Designing a minibinder against a CheW-like domain

The target, a CheW-like domain-containing protein from Archangiaceae, offers a site of mixed chemistry. Its strands expose hydrophobic side chains and backbone groups, with arginines and acidic residues around them. A binder has to cover the nonpolar surface while accommodating those charges. All structures and binding effects described here are computed, and none is measured.

Target sequence: MKILPLHDEPPEEARAELEERAAALRERPQEEDDVPTVWVAEFPVGSERCAIPLERMRAVLPLRGVTPLPLAPSHVLGLLRFEGRALSAHSLAALLGVRGWTRDPSVLVVVEDGVGGLVAFDCERVPIPRALPLSVVQEARKGEVLPPGEPPLRLLDVPALFAGEVDRVR

The starting design, a 69-residue minibinder with two helices: MPYLSEEEIEEAMREILESLERAAELMKRPGATRRSRRLLRKFMIILADFAEELLREMRELREERRRRR

A model of the two together, with the target as the first chain:
């Protein structure tokens, strides 16, 4: 085997080609593409269309094992066990002031509350994932998103749903 | 505390399948980022765990019905 001392490192053309090929191998997938997107889980609450950011989703459970809490506010369904913890379950219809369900809720959606905890909401059905263009979300007013050619969608701000609860306790 | 009926479990299983198919479709879109695919995959795992729970509940309901015979 002969080793030429002239090639301590590859020629510049060969290195550039290798770097270009390596970059092409890393090109996909990338964090941001040409269309910035907000990913959500969509579900009905009565006649309204609601969504929660997919990033906040932690679990979907059967609507069972909720222990009622006497004297709790009307939107509180009770407590449930999840991953060795107790967390509260809430009626989304009550929290949002929606008149009622289209059908009885059958599932619980466990989500991050934005402050290091978990909460659960009742849902009429298993949520469906969808993409929302960031531009459409940025044009929303008070969480109401208007996708082109579709009825309004309410993108829920989970921490804001409970902000008034702290004030009421006082 | 009432539990889900067999009919409610079967409906939830159909909805899980619909949502899983939607997630898989979204993952195949051109331009899907690594972050987008990670989020969708996490959601699919959440749904798979829920389906396992529903299947367990269905077995319990059917076994309880057998005992009463």

Round 1 makes Arg22Val/Ala23Ile in the binder's first helix. Arg22 lies against target Ile128 and Pro129, and Ala23 grazes Pro129. Predicted binding is essentially unchanged, so the start remains the working design. Val22 keeps the same partners and Ile23 settles against Pro129, suggesting that this spot uses arginine's carbon chain more than its charge.

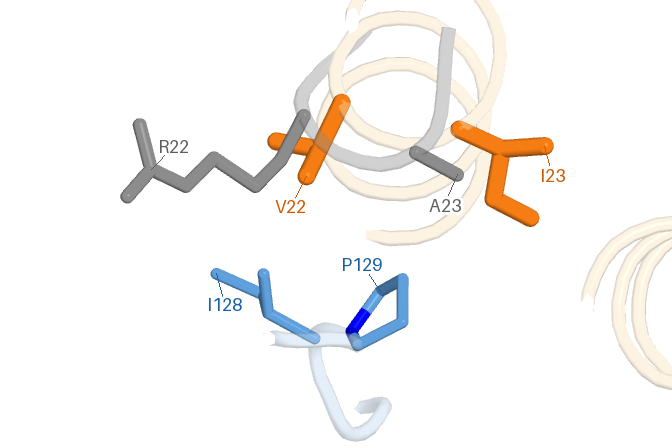
Arg22Val/Ala23Ile beside target Ile128 and Pro129, with old side chains gray, new ones orange and target residues blue. Dashes in these pictures mark polar contacts in a single prediction; the description keeps to bonds found in a majority of the models.

Round 2 tries Arg35Glu/Lys42Arg in the second helix. Arg35 forms a salt bridge with target Glu55, and Lys42 hydrogen-bonds to the backbone of target Glu55 and Met57. Predicted affinity stays about level, and the edits are dropped. Glu35 loses the bridge, while Arg42 bonds to the backbone of target Leu54 and Met57, near the like-charged Arg58. The bridge appears dispensable.

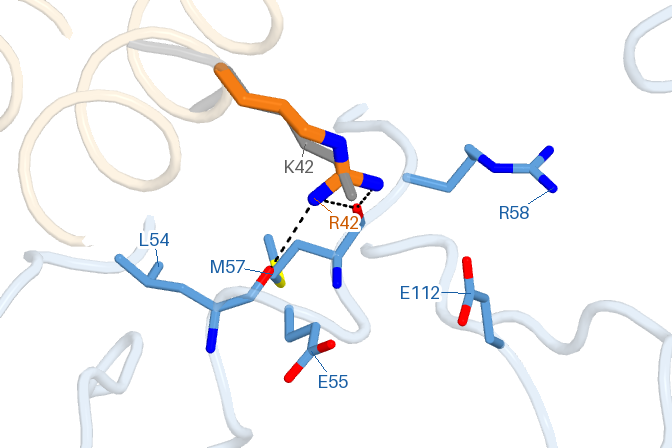
Lys42Arg with target Leu54, Glu55, Met57 and Arg58.

Round 3, Glu53Ser/Glu57Ala, replaces acids that each touch target Pro62 and pair with target Arg64. Predicted binding is about the same, and neither edit is kept. The short replacements only brush those residues. Exposed salt bridges may be worth little here because water competes for the charges.

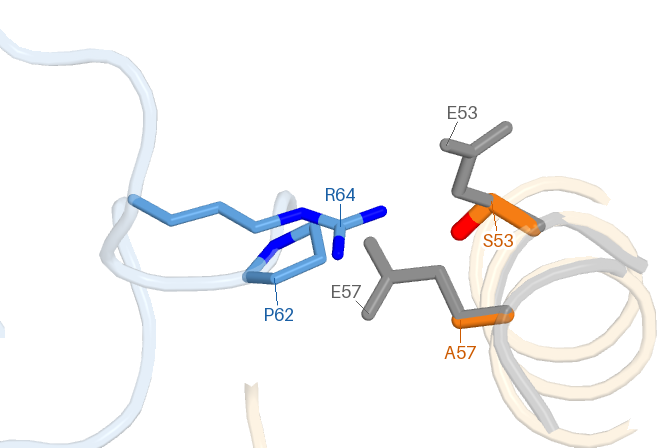
Glu53Ser/Glu57Ala near target Pro62 and Arg64, with the old binder laid onto the new pose.

Round 4 combines Arg35Glu/Glu57Gln, changing residues that bridge to target Glu55 and Arg64, respectively. The variant is expected to bind about as well and is set aside. Both bridges disappear, as does the hydrogen bond from binder Ser36 to target Trp39, again suggesting that individual polar links matter little.

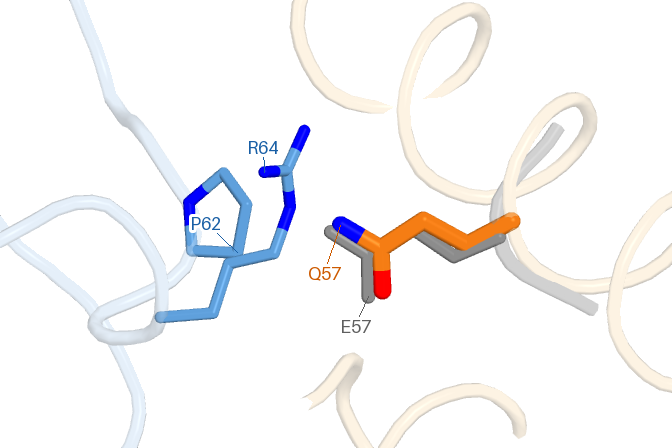
Glu57Gln beside target Pro62 and Arg64.

Round 5 introduces Ile46Leu/Glu53Lys. Ile46 covers the target stretch from Met57 to Val60, and Glu53 meets target Pro62 and Arg64. This design is predicted to bind more weakly and is discarded. Leu46 no longer reaches Val60, and Lys53 lies along target Leu61 and Pro62 with no salt bridge. Since serine was tolerated at 53, the new positive charge near Arg64 may be the cost, though the leucine could contribute.

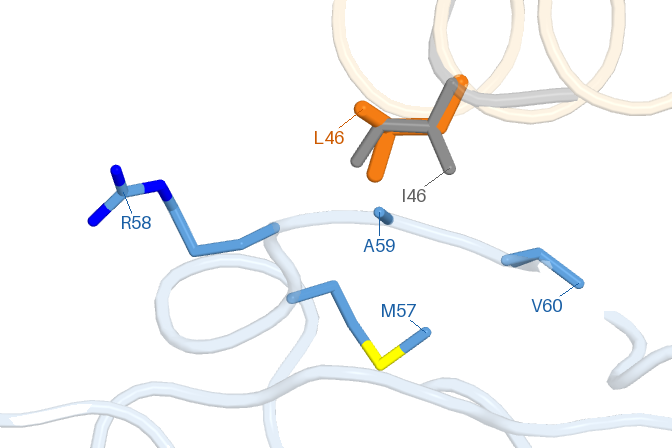
Ile46Leu against target Met57, Arg58, Ala59 and Val60.

Round 6 tests Arg22Phe/Leu54Val. Arg22 rests on target Ile128 and Pro129, and binder Leu54 on target Pro62. Predicted affinity is lower, so the working design stands. Phe22 keeps its partners, but Val54 falls out of contact, and binder Leu4, Ile16 and Phe43 each lose some packing. Valine may be too short, or the new ring may shift the fit.

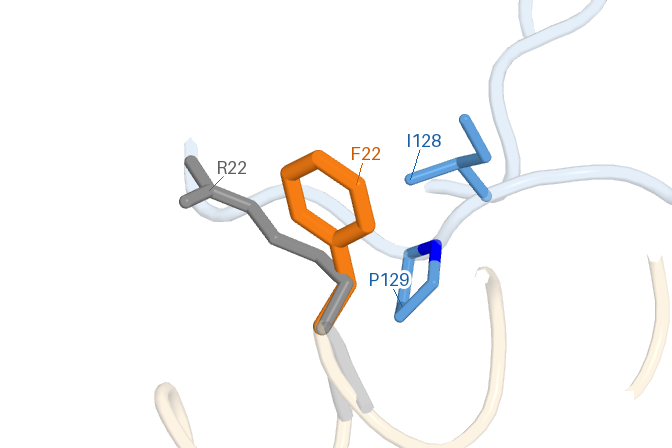
Arg22Phe with target Ile128 and Pro129.

Round 7 makes Glu18Lys/Ile46Arg. Glu18 pairs with target Arg125, and Ile46 spans target Met57 to Val60. Predicted binding hardly moves, and the pair is dropped. Arg46 hydrogen-bonds to the backbone of Met57 and Arg58, despite the latter's charge, while binder Lys42 loses its backbone bonds. Lys18 gives up Arg125, but binder Glu15 picks it up. These exchanges may cancel. Arg46 also misses Val60, so that loss alone is unlikely to explain round 5.

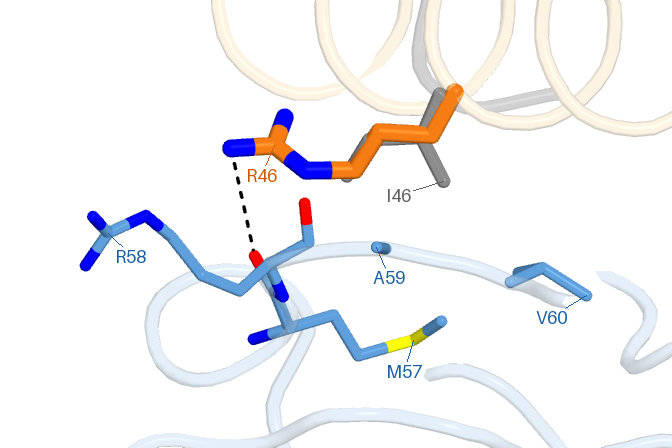
Ile46Arg along target Met57, Arg58, Ala59 and Val60.

Round 8 applies Glu10Leu/Pro30His to the first helix, where neither old residue has a steady target contact. The result is predicted to bind more tightly and becomes the working design. His30 lies against target Trp39 and Ala131, and binder Leu47 now reaches target Val126, while Leu10 stays clear of the target. A ring beside the tryptophan plausibly extends the buried surface, and removing proline may steady the helix end, but neither edit is tested alone.

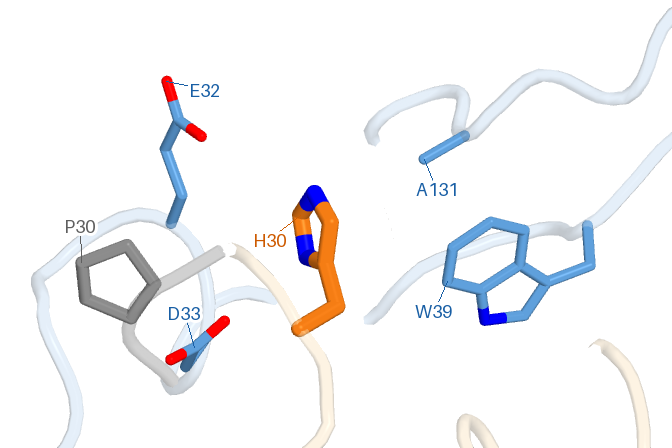
Pro30His near target Trp39 and Ala131, with the old binder laid onto the new pose.

Round 9 tries Lys42Asn/Glu53Met. Lys42 bonds to the backbone of target Glu55 and Met57, and Glu53 now touches only target Pro62. Predicted affinity is similar, and the edits are not retained. Asn42 loses contact, while Met53 adds target Leu61. Either the gain offsets the loss or both are minor.

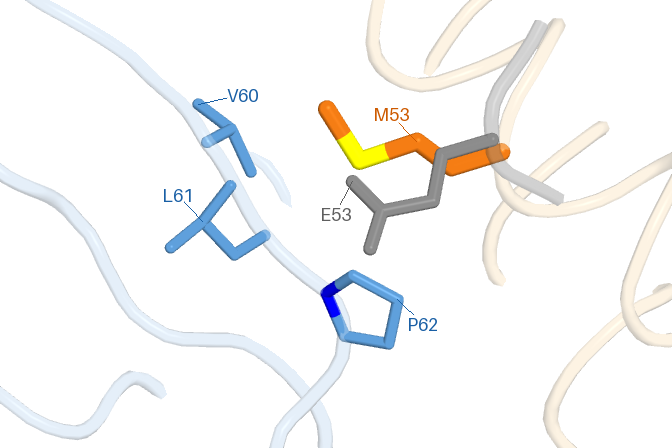
Lys42Asn/Glu53Met is represented by Glu53Met, beside target Val60, Leu61 and Pro62.

Round 10 brings Phe50Leu/Glu57Tyr. Phe50 sits among target Val60, Leu61, Pro62, Val107 and Val126, and Glu57 touches Pro62 and pairs with target Arg64. The variant is expected to be a stronger binder, and both edits enter the working design. Leu50 keeps all those neighbors except Val107, Tyr57 lies against Pro62 and Arg64, and binder Leu54 regains a contact with Pro62 that had lapsed. The smaller leucine may let the helix seat better, and tyrosine offers a flat face to proline and arginine.

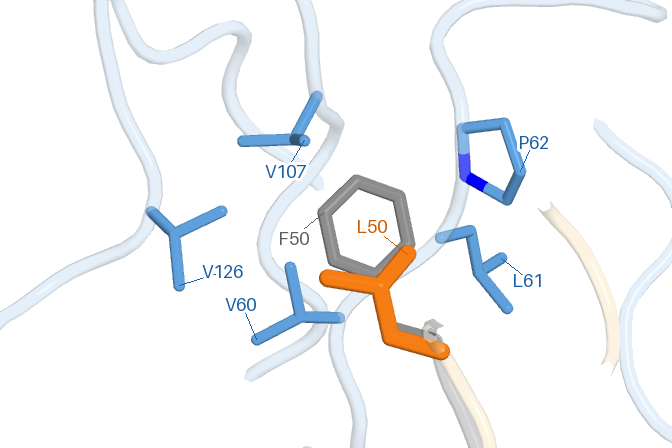
Phe50Leu among target Val60, Leu61, Pro62, Val107 and Val126, with the old binder laid onto the new pose.

Round 11 makes Glu52Gln/Leu54Lys. Glu52 has no lasting target contact, and binder Leu54 rests on target Pro62. Predicted binding is reduced, and the edits are discarded. Lys54 still touches Pro62, but binder Leu4 leaves target Ser106. A charge probably suits this nonpolar spot poorly. Together with round 6, this points toward leucine at 54, although both rounds include another edit.

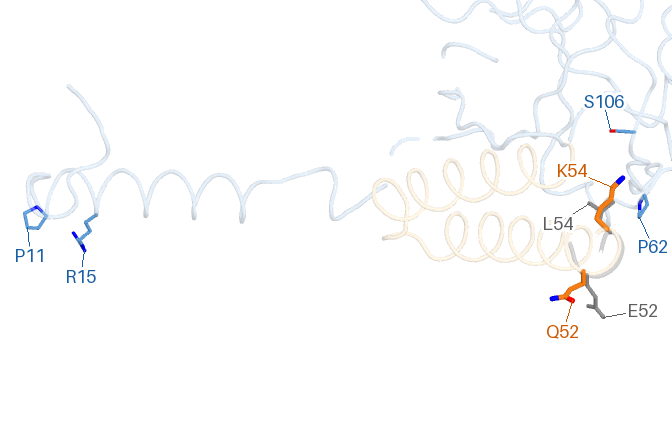
Glu52Gln/Leu54Lys, with target Pro62 and Ser106 among the residues drawn.

Round 12 tests Leu26Ala/Arg59Phe. Leu26 touches target Trp39 and Pro129, while Arg59 is off the interface. Predicted affinity is about unchanged, and the pair is left behind. Ala26 retains only Trp39, and Phe59 finds no partner, so leucine's full bulk seems unnecessary at 26.

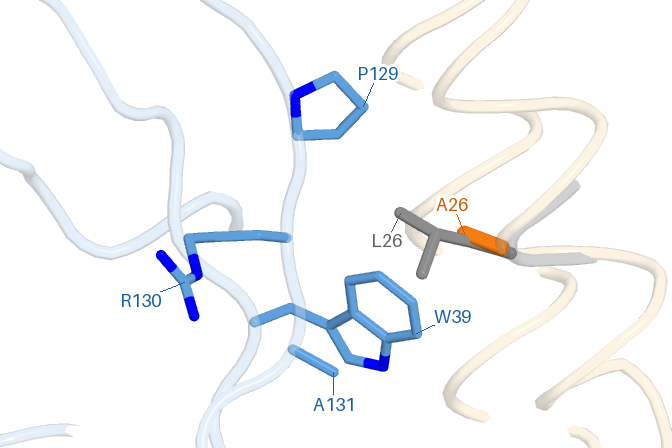
Leu26Ala beside target Trp39 and Pro129.

Round 13 introduces Ala32Arg/Arg41Thr, in the connecting loop and second helix. Neither old residue steadily touches the target. Predicted binding holds level, and the working design stays. The replacements also make no contact, which probably explains the indifference.

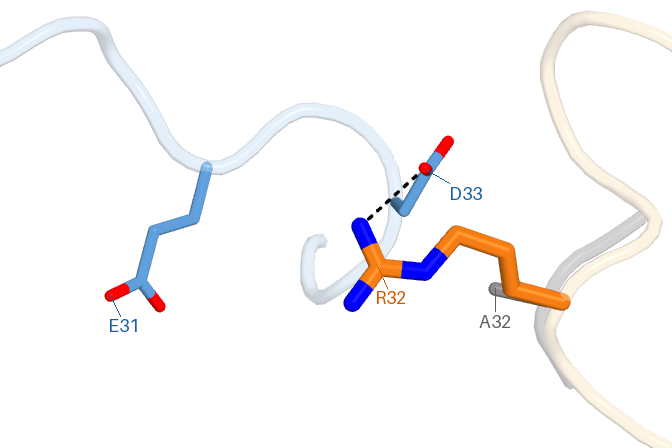
Ala32Arg with target Glu31 and Asp33.

Round 14 tries Thr33Lys/Tyr57Asp. Thr33 touches target Asp33, and Tyr57 covers target Pro62 and Arg64. The design is expected to bind comparably and is not adopted. Lys33 contacts target Asp34 instead. Asp57 and binder Glu53 bridge to Arg64, while binder Glu60 loses its bridge there. Arg64 seems to accept a ring or an acid, hinting that Leu50 matters in round 10.

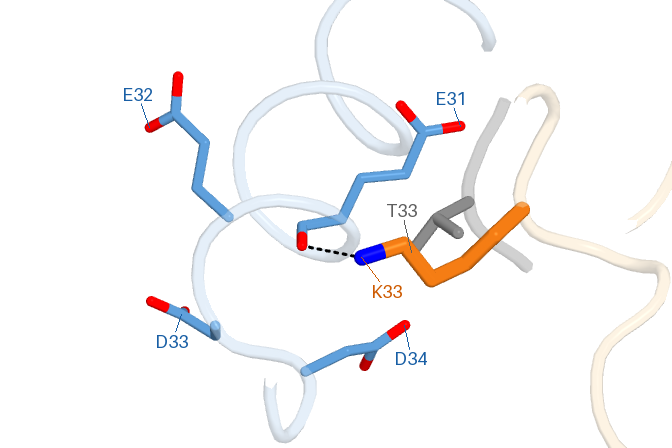
Thr33Lys near target Asp33 and Asp34.

Round 15 makes Met13Leu/Ile16Thr. Met13 lacks a steady contact, and Ile16 leans on target Val126. Predicted affinity shows no clear change, so both are dropped. Thr16 only skims Val126, and binder Leu47 leaves it, but binder Phe43 gains target Ala41 and Pro127, perhaps compensating.

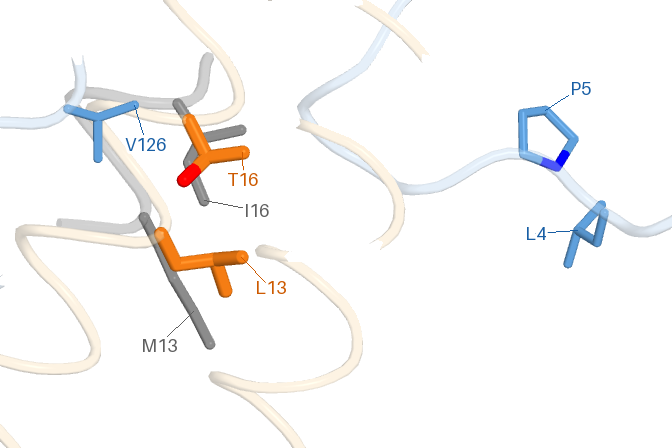
Met13Leu/Ile16Thr with target Leu4, Pro5 and Val126.

Round 16 applies Phe43Tyr/Asp49Asn. Phe43 nestles among target Leu54, Met57 and Pro129, while Asp49 has no steady partner. Predicted binding is much the same, and the edits are not kept. Tyr43 preserves that packing and hydrogen-bonds to the backbone of target Pro127. The bond may only repay the cost of taking a hydroxyl out of water.

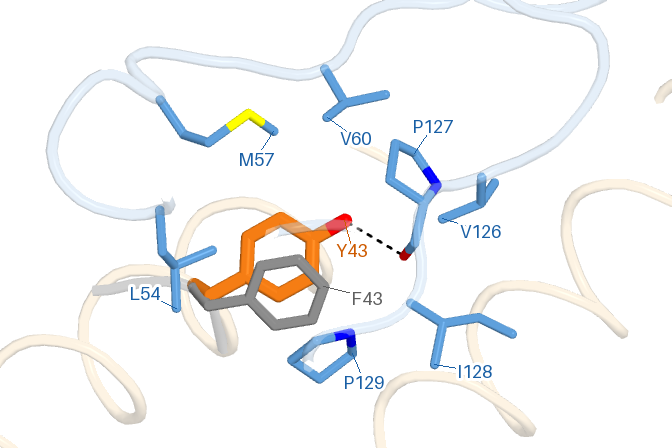
Phe43Tyr among target Leu54, Met57, Pro127 and Pro129.

Round 17 tests Leu10Val/Arg41Tyr, at positions without steady target contacts. The variant is predicted to bind about equally and is set aside. Neither new residue engages the target, and position 10 apparently does not need leucine specifically.

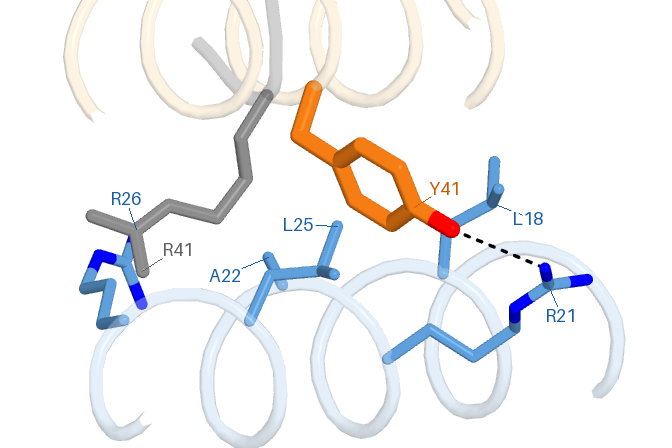
Arg41Tyr with target Leu18, Arg21, Ala22, Leu25 and Arg26.

Round 18 makes Glu8Asp/Glu53Asp. Glu8 lies near the like-charged target Asp104, and Glu53 touches target Pro62. Predicted affinity is again level, and the working design stands. Asp8 no longer approaches Asp104 and Asp53 keeps Pro62, suggesting that the repulsion is mild.

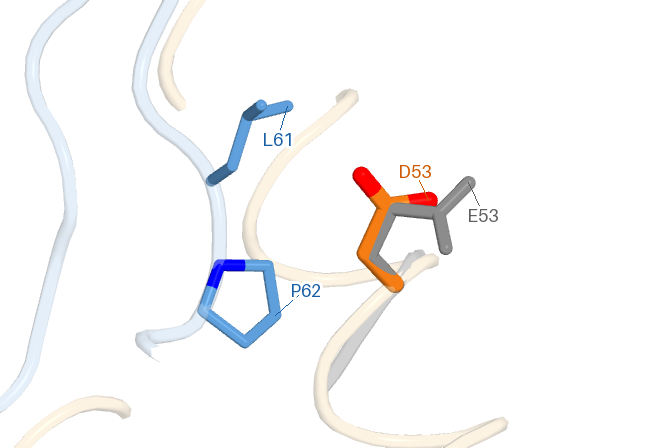
Glu53Asp beside target Leu61 and Pro62.

The best design is the one from round 10, carrying Glu10Leu/Pro30His/Phe50Leu/Glu57Tyr. It is predicted to bind more tightly than the start, with a confidently modelled interface.

Final sequence: MPYLSEEEILEAMREILESLERAAELMKRHGATRRSRRLLRKFMIILADLAEELLRYMRELREERRRRR

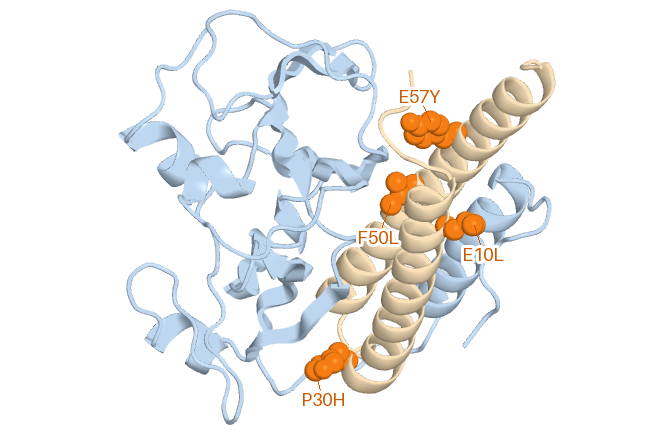
The final complex, with the target pale blue, the binder pale orange and side chains that differ from the start as orange spheres.

For this target, the predictions favor a nonpolar stripe along the binder's second helix. That means an aromatic ring at 43 between target Met57 and Pro129, isoleucine or arginine at 46 along the Met57 to Ala59 stretch, leucine at 50 against Val60, Pro62 and Val126, and leucine at 54 over Pro62. They also favor histidine at binder position 30 beside target Trp39, and accept tyrosine or an acid at 57 facing target Arg64. Because the edits come in pairs, these individual preferences remain inferences.

The surrounding salt bridges look individually replaceable, and extra hydrogen bonds bring no clear predicted gain. The combinations to avoid are those with lower predicted affinity: valine or lysine at binder position 54, alongside Phe22 or Gln52 respectively, and lysine at 53 with leucine at 46. Each alters the binder where it faces target Pro62, where the predictions favor keeping close nonpolar packing and adding no positive charge.